Editing a nanobody against Cupin 2 conserved barrel domain protein

The target is Cupin 2 conserved barrel domain protein: MDITRNCSQPSTEGPGEYFTGSARIDRLFDSQDEARAAAASVTFEPGARTAWHTHPLGQRLIVTCGCGLVQREGGEIEQILAGDVVWFSPGEKHWHGTTPDKAMTHIAIQEEQDGEVVTWLEHVTDEEYDPEVES

The starting nanobody, numbered sequentially, is: QVQLQESGGGLVQPGGSLRLSCAASGSKYVPIEMGWYRQAPGKQREQVATISRDGRPSYADSVKGRFTISRDNAKNTVYLQMNSLKPEDTAVYYCNAEFFRSPSSFYDSWGQGTQVTVSS

Modelled complex:
């Protein structure tokens, strides 16, 4: 049994190659032995989002604070709130982030397959990223 | 394949200066943190200086004020300017780069090392 204490690892800023705006990354756990899952907590500042991307074994998001935005290729932008759980299927092109005026934090969980964990694609343009999402 | 190529080591007198450089090539992923570590005979490898992609440095206490780290993101190259060298700085200096795959998946790569010897 191992306990990793909160604040025991440094935060990392999401690289501009894969993020628009400011995102803070706090690692939670890595793959270990035969277990392939890894997780991080990601905090998006207003206006921030990932590039489009896929995961070979899918991705779960658990929203812990605030409200944010997700979109799959060919779908509408959907709002997500603290307490929500999101599942992106293997190979499903998607992005996630927050609104122009609110911050959001989620845990991201995905698995590594044969040395691959993610395929990063193009940035989400300002035109694709609407100023506001109405329900 | 990722390769880290160090250069700039050598023999120098106490109080002298050296500049190390290290270029990263062959990765699909971006190097987010780059830096220098050193290992003297019979000792554990220790951090000397690291620098984030946005240029924020971190130094070991033993080198603050004497060493300056910098990087060129267009060339994926990190530099260490070492001034006021002391015999205690004698070690093999290793370049390290941490690469971002995803928020939960990072990996390191290490250079082969370059010898720095400070002696009278």
């Amino acid at each position: 049994m191992d306990i990793t204490r909160n604040c025991s690892q440094p935060s990392t800023e999401g690289p501009g190659e894969y993020f628009t705006g400011s995102a803070r990354i706090d690692r939670l756990f890595d793959s270990q032995d035969e277990a392939r899952a890894a997780a991080a907590s990601v905090t998006f500042e207003p206006g921030a989002r990932t590039a489009w991307h896929t995961h070979p074994l899918g991705q779960r998001l658990i929203v812990t604070c605030g409200c944010g935005l997700v979109q799959r290729e060919g779908g509408e932008i959907e709002q997500i709130l603290a307490g929500d759980v999101v599942w992106f299927s293997p190979g499903e092109k998607h992005w996630h982030g927050t609104t122009p005026d609110k911050a959001m934090t989620h845990i991201a969980i995905q698995e590594e397959q044969d040395g691959e964990v993610v395929t990063w694609l193009e940035h989400v343009t300002d035109e694709e990223y609407d100023p506001e999402v109405e329900s | 394949q990722v390769q880290l190529q160090e250069s700039g080591g050598g023999l120098v007198q106490p109080g002298g200066s050296l500049r190390l450089s290290c270029a990263a090539s062959g990765s699909k992923y971006v190097p987010i943190e780059m830096g220098w570590y050193r290992q003297a005979p019979g000792k554990q490898r220790e951090q000397v200086a690291t620098i984030s992609r946005d240029g924020r440095p971190s130094y070991a206490d033993s080198v603050k004020g004497r060493f300056t780290i910098s990087r060129d993101n267009a060339k994926n190259t990190v530099y260490l300017q070492m001034n006021s060298l002391k015999p205690e700085d004698t070690a093999v200096y290793y370049c390290n780069a941490e690469f971002f795959r995803s928020p939960s998946s990072f990996y390191d790569s290490w250079g082969q090392g370059t010898q720095v010897t400070v002696s009278s």

Every structure and change in binding described here is predicted, not measured.

We begin with P57T and S104A on the binder, and the calculation registers little difference. Position 57, in CDR2, has no steady contact either way. In CDR3, alanine at 104 still rests against the target's A38, A39 and A40 but loses serine's hydrogen bond to Q110, which therefore seems dispensable. We keep the starting design.

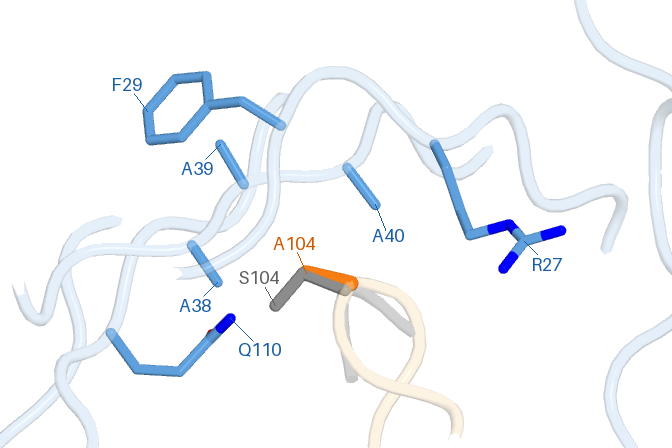
S104A beside target A38, A39, A40 and Q110, with the old side chain gray, the new one orange and target residues blue. Dashes in these pictures mark polar contacts in a single prediction; the text follows the consensus of the predictions, so the two can differ.

Next come F100I and P103G, both in CDR3, and this variant underperforms in silico. The binder's F100 lies against target P15, Y18, F19, I25 and W120. Isoleucine keeps only the P15 packing, adding a backbone hydrogen bond to Y18. Glycine merely grazes I25 and V42, where proline sat snugly. Lost hydrophobic contact and a looser loop are plausible causes.

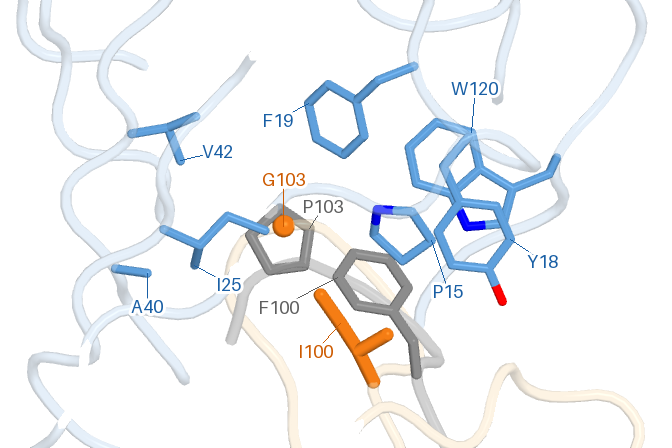
F100I and P103G with target P15, Y18, F19, I25, V42 and W120.

With F100V and R101K, the nanobody is far less likely to bind, by the model, which cannot place it reliably. Valine is probably too short for phenylalanine's hydrophobic patch. Lysine keeps the charge with which R101 pairs with target E112, so it looks the milder edit.

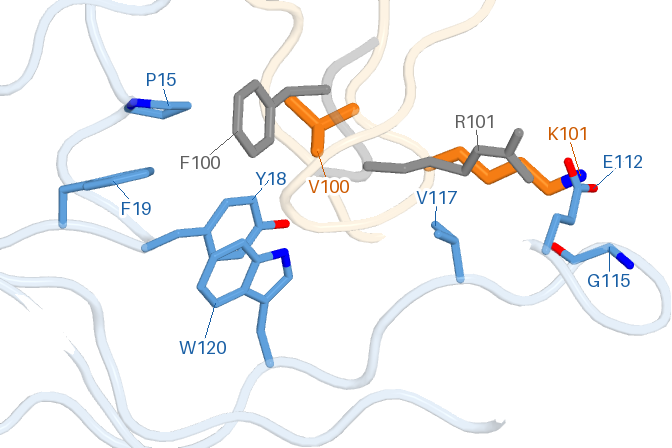
F100V and R101K, overlaid on the earlier pose, near target Y18, F19, E112 and W120.

D54A and R56E, in CDR2, leave the prediction essentially level. Neither position holds a steady contact before or after, which may explain why even a charge reversal passes unnoticed. Neither edit is kept.

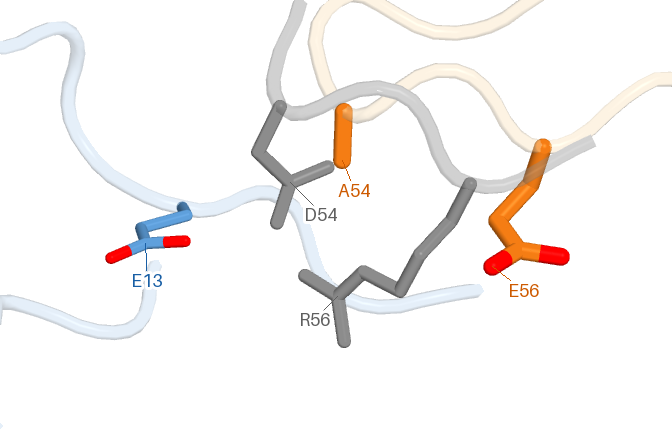
D54A and R56E near target E13.

Now we combine F100V, R101K and S102F, and the calculation strongly disfavors them. The binder's small S102 lies against target V118. A large ring there does not rescue the other two edits, and again no dependable complex emerges.

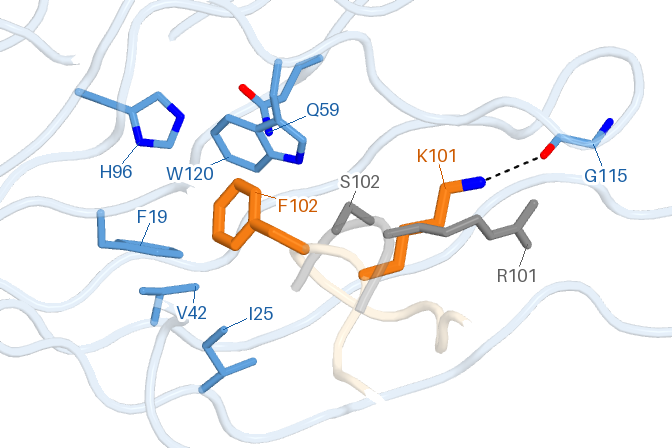
S102F and R101K with target F19, I25, V42, G115 and W120.

Y29I, R53I and E98I together underperform badly in silico. The binder's Y29, in CDR1, only brushes the target, but R53 forms a salt bridge with target E17, and E98 another with target R27. Isoleucine can make neither, a possible reason the binding position becomes uncertain.

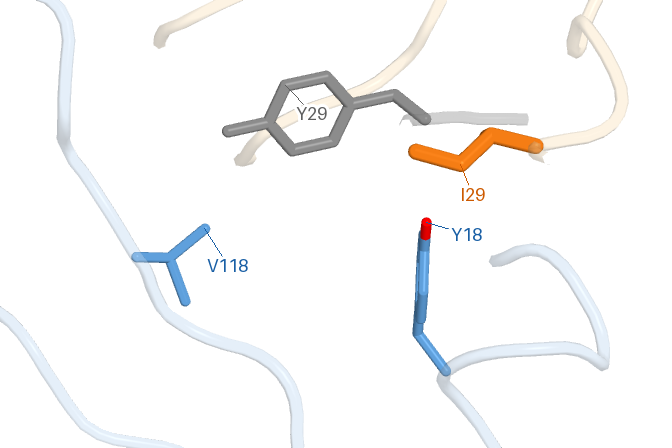
Y29I, overlaid on the earlier pose, near target Y18 and V118.

K28V, S104W and F106D also make binding much less likely, by the model. No trustworthy pose results, so we reason from the old one. The binder's K28 hardly reaches the target. Tryptophan may be too bulky where S104 meets the target's A38 to A40 strand, and aspartate removes a ring that rests on target T12 and R27.

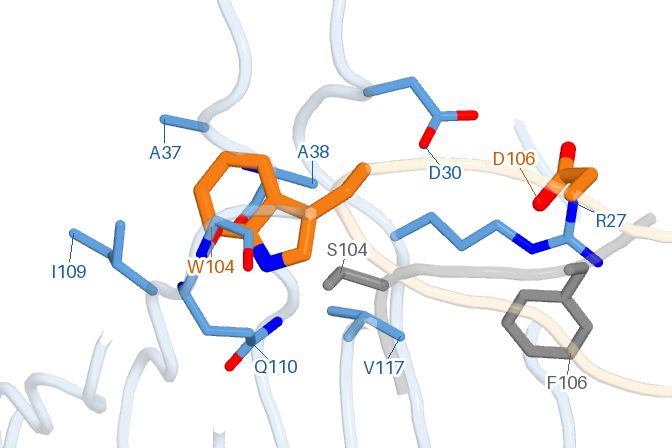
S104W and F106D, overlaid on the earlier pose, near target R27, A38 and Q110.

S102K, P103T and S104R rewrite the middle of CDR3 and are heavily disfavored by the calculation, which settles on no clear arrangement. Two long cations replace serines close to the target's surface, and the proline against target I25 and V42 is gone. Crowding or a changed loop shape could be responsible.

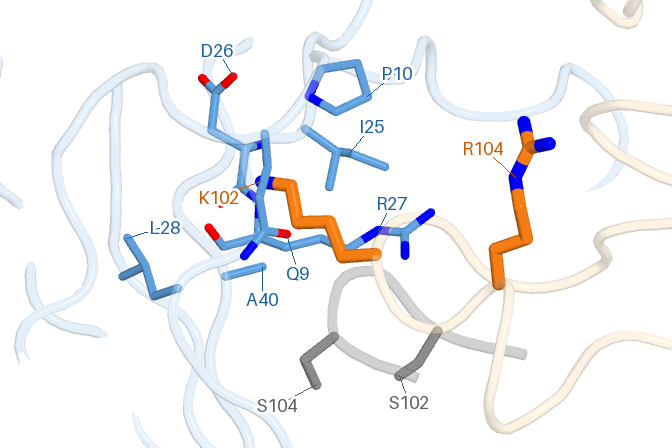
S102K and S104R, overlaid on the earlier pose, near target I25, R27 and A40.

For R53S with F100Y, the result is far poorer in silico, with no reliable placement. Serine gives up the salt bridge to target E17, while tyrosine brings a hydroxyl into a largely hydrophobic patch. We cannot separate the two effects, and the starting design still stands.

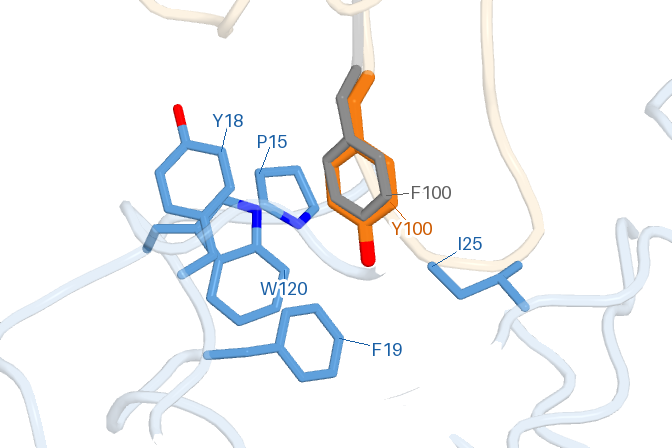
F100Y among target P15, Y18, F19, I25 and W120.

R101K paired with F106Y outperforms the start in silico and becomes the best design so far. Lysine preserves what arginine did: the salt bridge to target E112, the hydrogen bond to the G115 backbone, packing against V117 and a backbone hydrogen bond to W120. This points to F100V as the trouble in the earlier lysine variants. Tyrosine stays on target R27 but leaves T12, and the binder's S102 slips off V118. The contacts do not explain the gain.

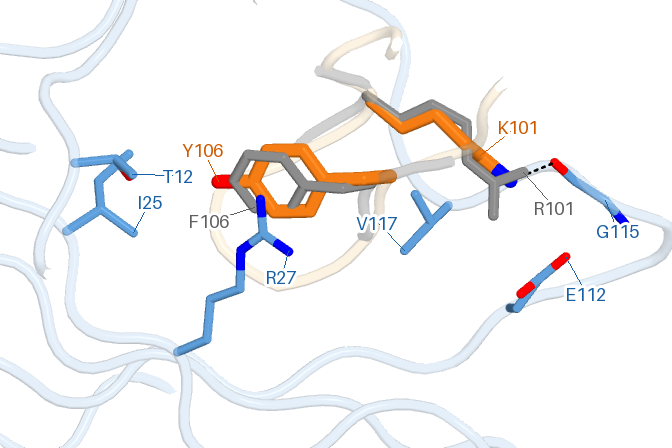
R101K and F106Y with target T12, R27, E112, G115 and V117.

Onto that design go R53Y, F100M and S105H, and the calculation favors them by a wide margin. Tyrosine trades the salt bridge with target E17 for a hydrogen bond, adds another to the G16 backbone and leans on P15. Flexible methionine keeps target P15, Y18 and I25, gives up F19 and W120, and gains a backbone hydrogen bond to Y18. Where S105 scarcely met the target, histidine nestles against A38, Q110, E112 and V117. The broader contact at 53 and 105 may explain the gain, though no edit is isolated. All three carry forward.

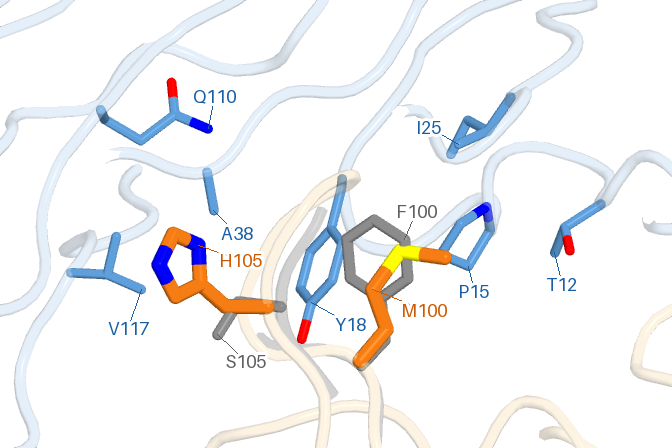
F100M and S105H with target P15, Y18, I25, A38, Q110 and V117.

Adding D54G and S102D makes the nanobody more likely to bind, by the model, and this is now the best design so far. The binder's D54 has come to lie against target E13, and glycine removes that meeting of like charges. Aspartate at 102 hydrogen bonds to target Q110 and packs against V117 and V118, which serine only skimmed. The binder's Y53 also reaches E13. Either edit, or both, could be helping.

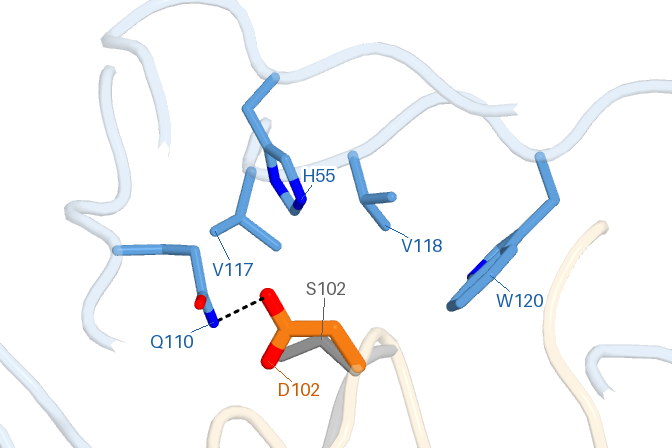
S102D with target H55, Q110, V117, V118 and W120.

Y53L, D102G and S104E fall far short of that design in silico. Leucine keeps the packing on target E13 and P15 but cannot hydrogen bond to G16 or E17. Glycine surrenders aspartate's hold on Q110, V117 and V118. Glutamate at 104 still bonds to Q110, yet the binder's K101 loses its salt bridge to E112. These polar losses probably matter, and the edits are dropped.

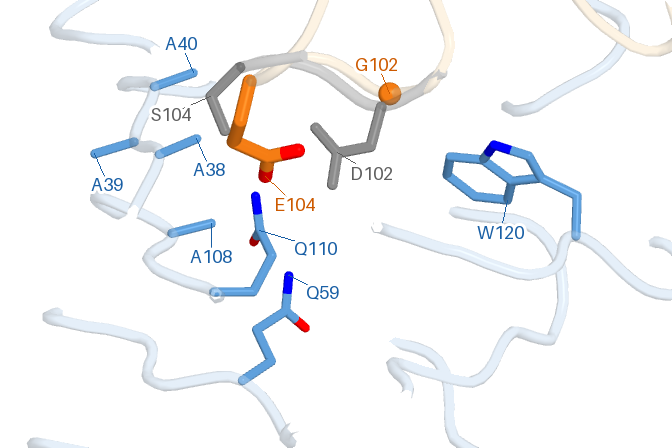
S104E and D102G with target A38, A39, A40, Q110 and W120.

The set Y29I, M100L and P103A is sharply disfavored by the calculation, and the pose becomes uncertain. The edits look modest, but branched leucine may fit target P15, Y18 and I25 less well than methionine, and alanine lacks the proline ring that meets I25 and V42. The lightly engaged Y29 could also contribute.

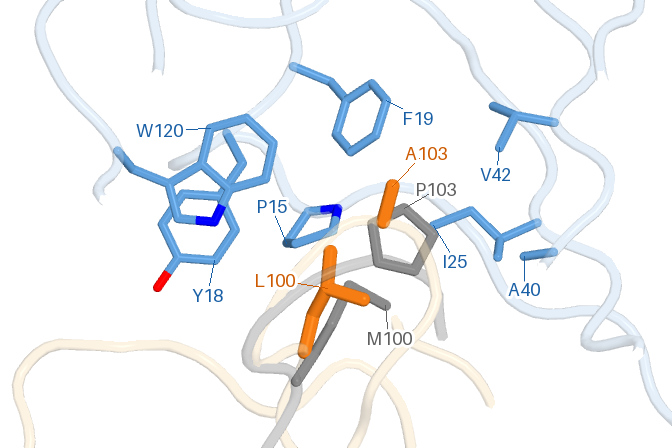
M100L and P103A with target P15, Y18, I25 and V42.

M100V with Y106D leaves a design much less likely to bind, by the model, and without a convincing pose. Valine again shortens the binder's side chain at 100. Aspartate might seem a natural partner for target R27, but the ring it replaces may be more useful as a broad surface against that arginine.

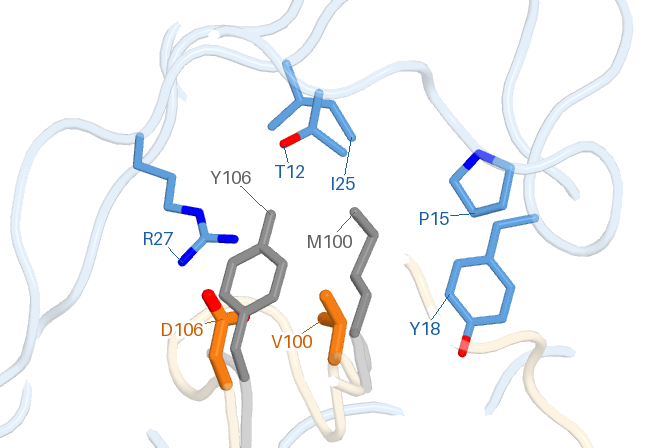
M100V and Y106D, overlaid on the earlier pose, near target P15, Y18, I25 and R27.

S104A and Y106F perform about the same in silico as the best design so far, which stays. Alanine keeps target A38 and A39 without the hydrogen bond to Q110, and phenylalanine covers R27 as tyrosine does. Neither hydroxyl appears essential.

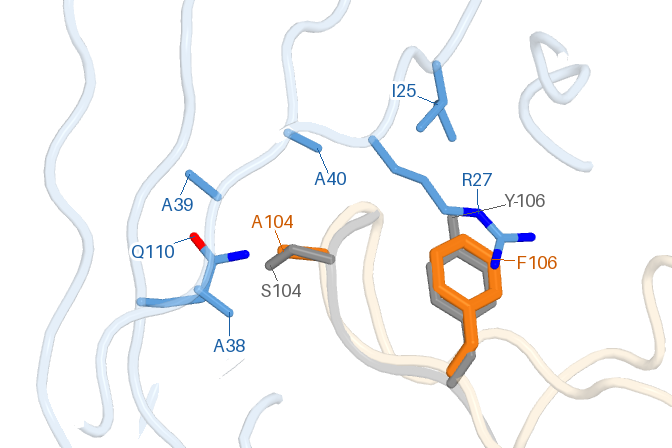
S104A and Y106F with target R27, A38, A39 and Q110.

With Y29F, P103I and S104V, the variant underperforms by a large margin in silico. Position 29 remains peripheral. Isoleucine adds contact with target F19 and A108, and valine with A40, but the hydrogen bonds from binder 104 to Q110 and from K101 to the G115 backbone disappear. Branched side chains may distort the loop; extra packing alone does not secure a better prediction.

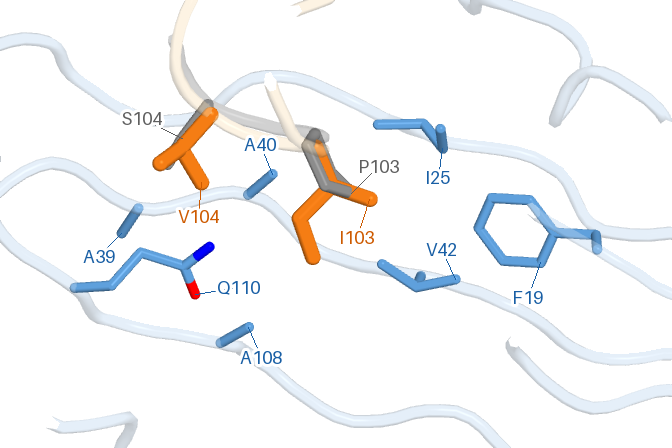
P103I and S104V with target F19, I25, A40, V42, A108 and Q110.

V30L, D102Y and S104R are strongly disfavored by the calculation, which finds no secure placement. The binder's V30, in CDR1, fits against target P15, E17 and Y18, while D102 and S104 both hydrogen bond to Q110. Each replacement is larger, so crowding is a reasonable guess.

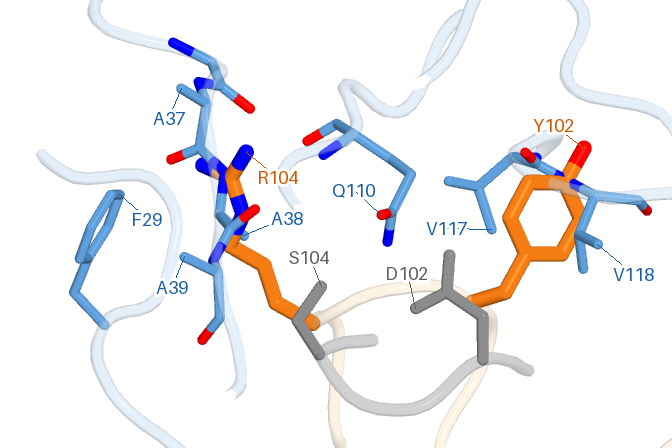
D102Y and S104R, overlaid on the earlier pose, near target A38, A39, Q110, V117 and V118.

The best design overall carries R53Y, D54G, F100M, R101K, S102D, S105H and F106Y. It far outperforms the start in silico, and its interface is predicted with confidence.

Its sequence is: QVQLQESGGGLVQPGGSLRLSCAASGSKYVPIEMGWYRQAPGKQREQVATISYGGRPSYADSVKGRFTISRDNAKNTVYLQMNSLKPEDTAVYYCNAEFMKDPSHYYDSWGQGTQVTVSS

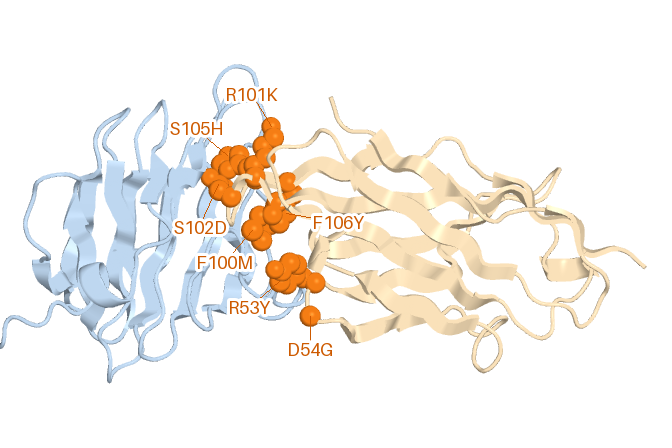
The final complex, with the target pale blue, the binder pale orange and side chains that differ from the start as orange spheres.

So what does this target want? The predictions favor an interface carried mainly by CDR3. They favor methionine or phenylalanine at binder position 100 against target P15, Y18 and I25, a positive charge at 101 for E112, aspartate at 102 beside Q110, and proline at 103 on I25 and V42. Position 104 is best kept as small as serine or alanine, histidine at 105 reaches A38 and V117, and an aromatic ring at 106 joins the binder's E98 in engaging target R27.

Along the target's E13 to Y18 loop, they favor the binder's V30, a tyrosine at 53 that both packs and hydrogen bonds, and glycine rather than an acid at 54. They disfavor variants with branched side chains at 100, a replaced proline at 103, bulk at 104 or aspartate at 106. Because the edits always came in groups, these preferences for single positions remain inferences.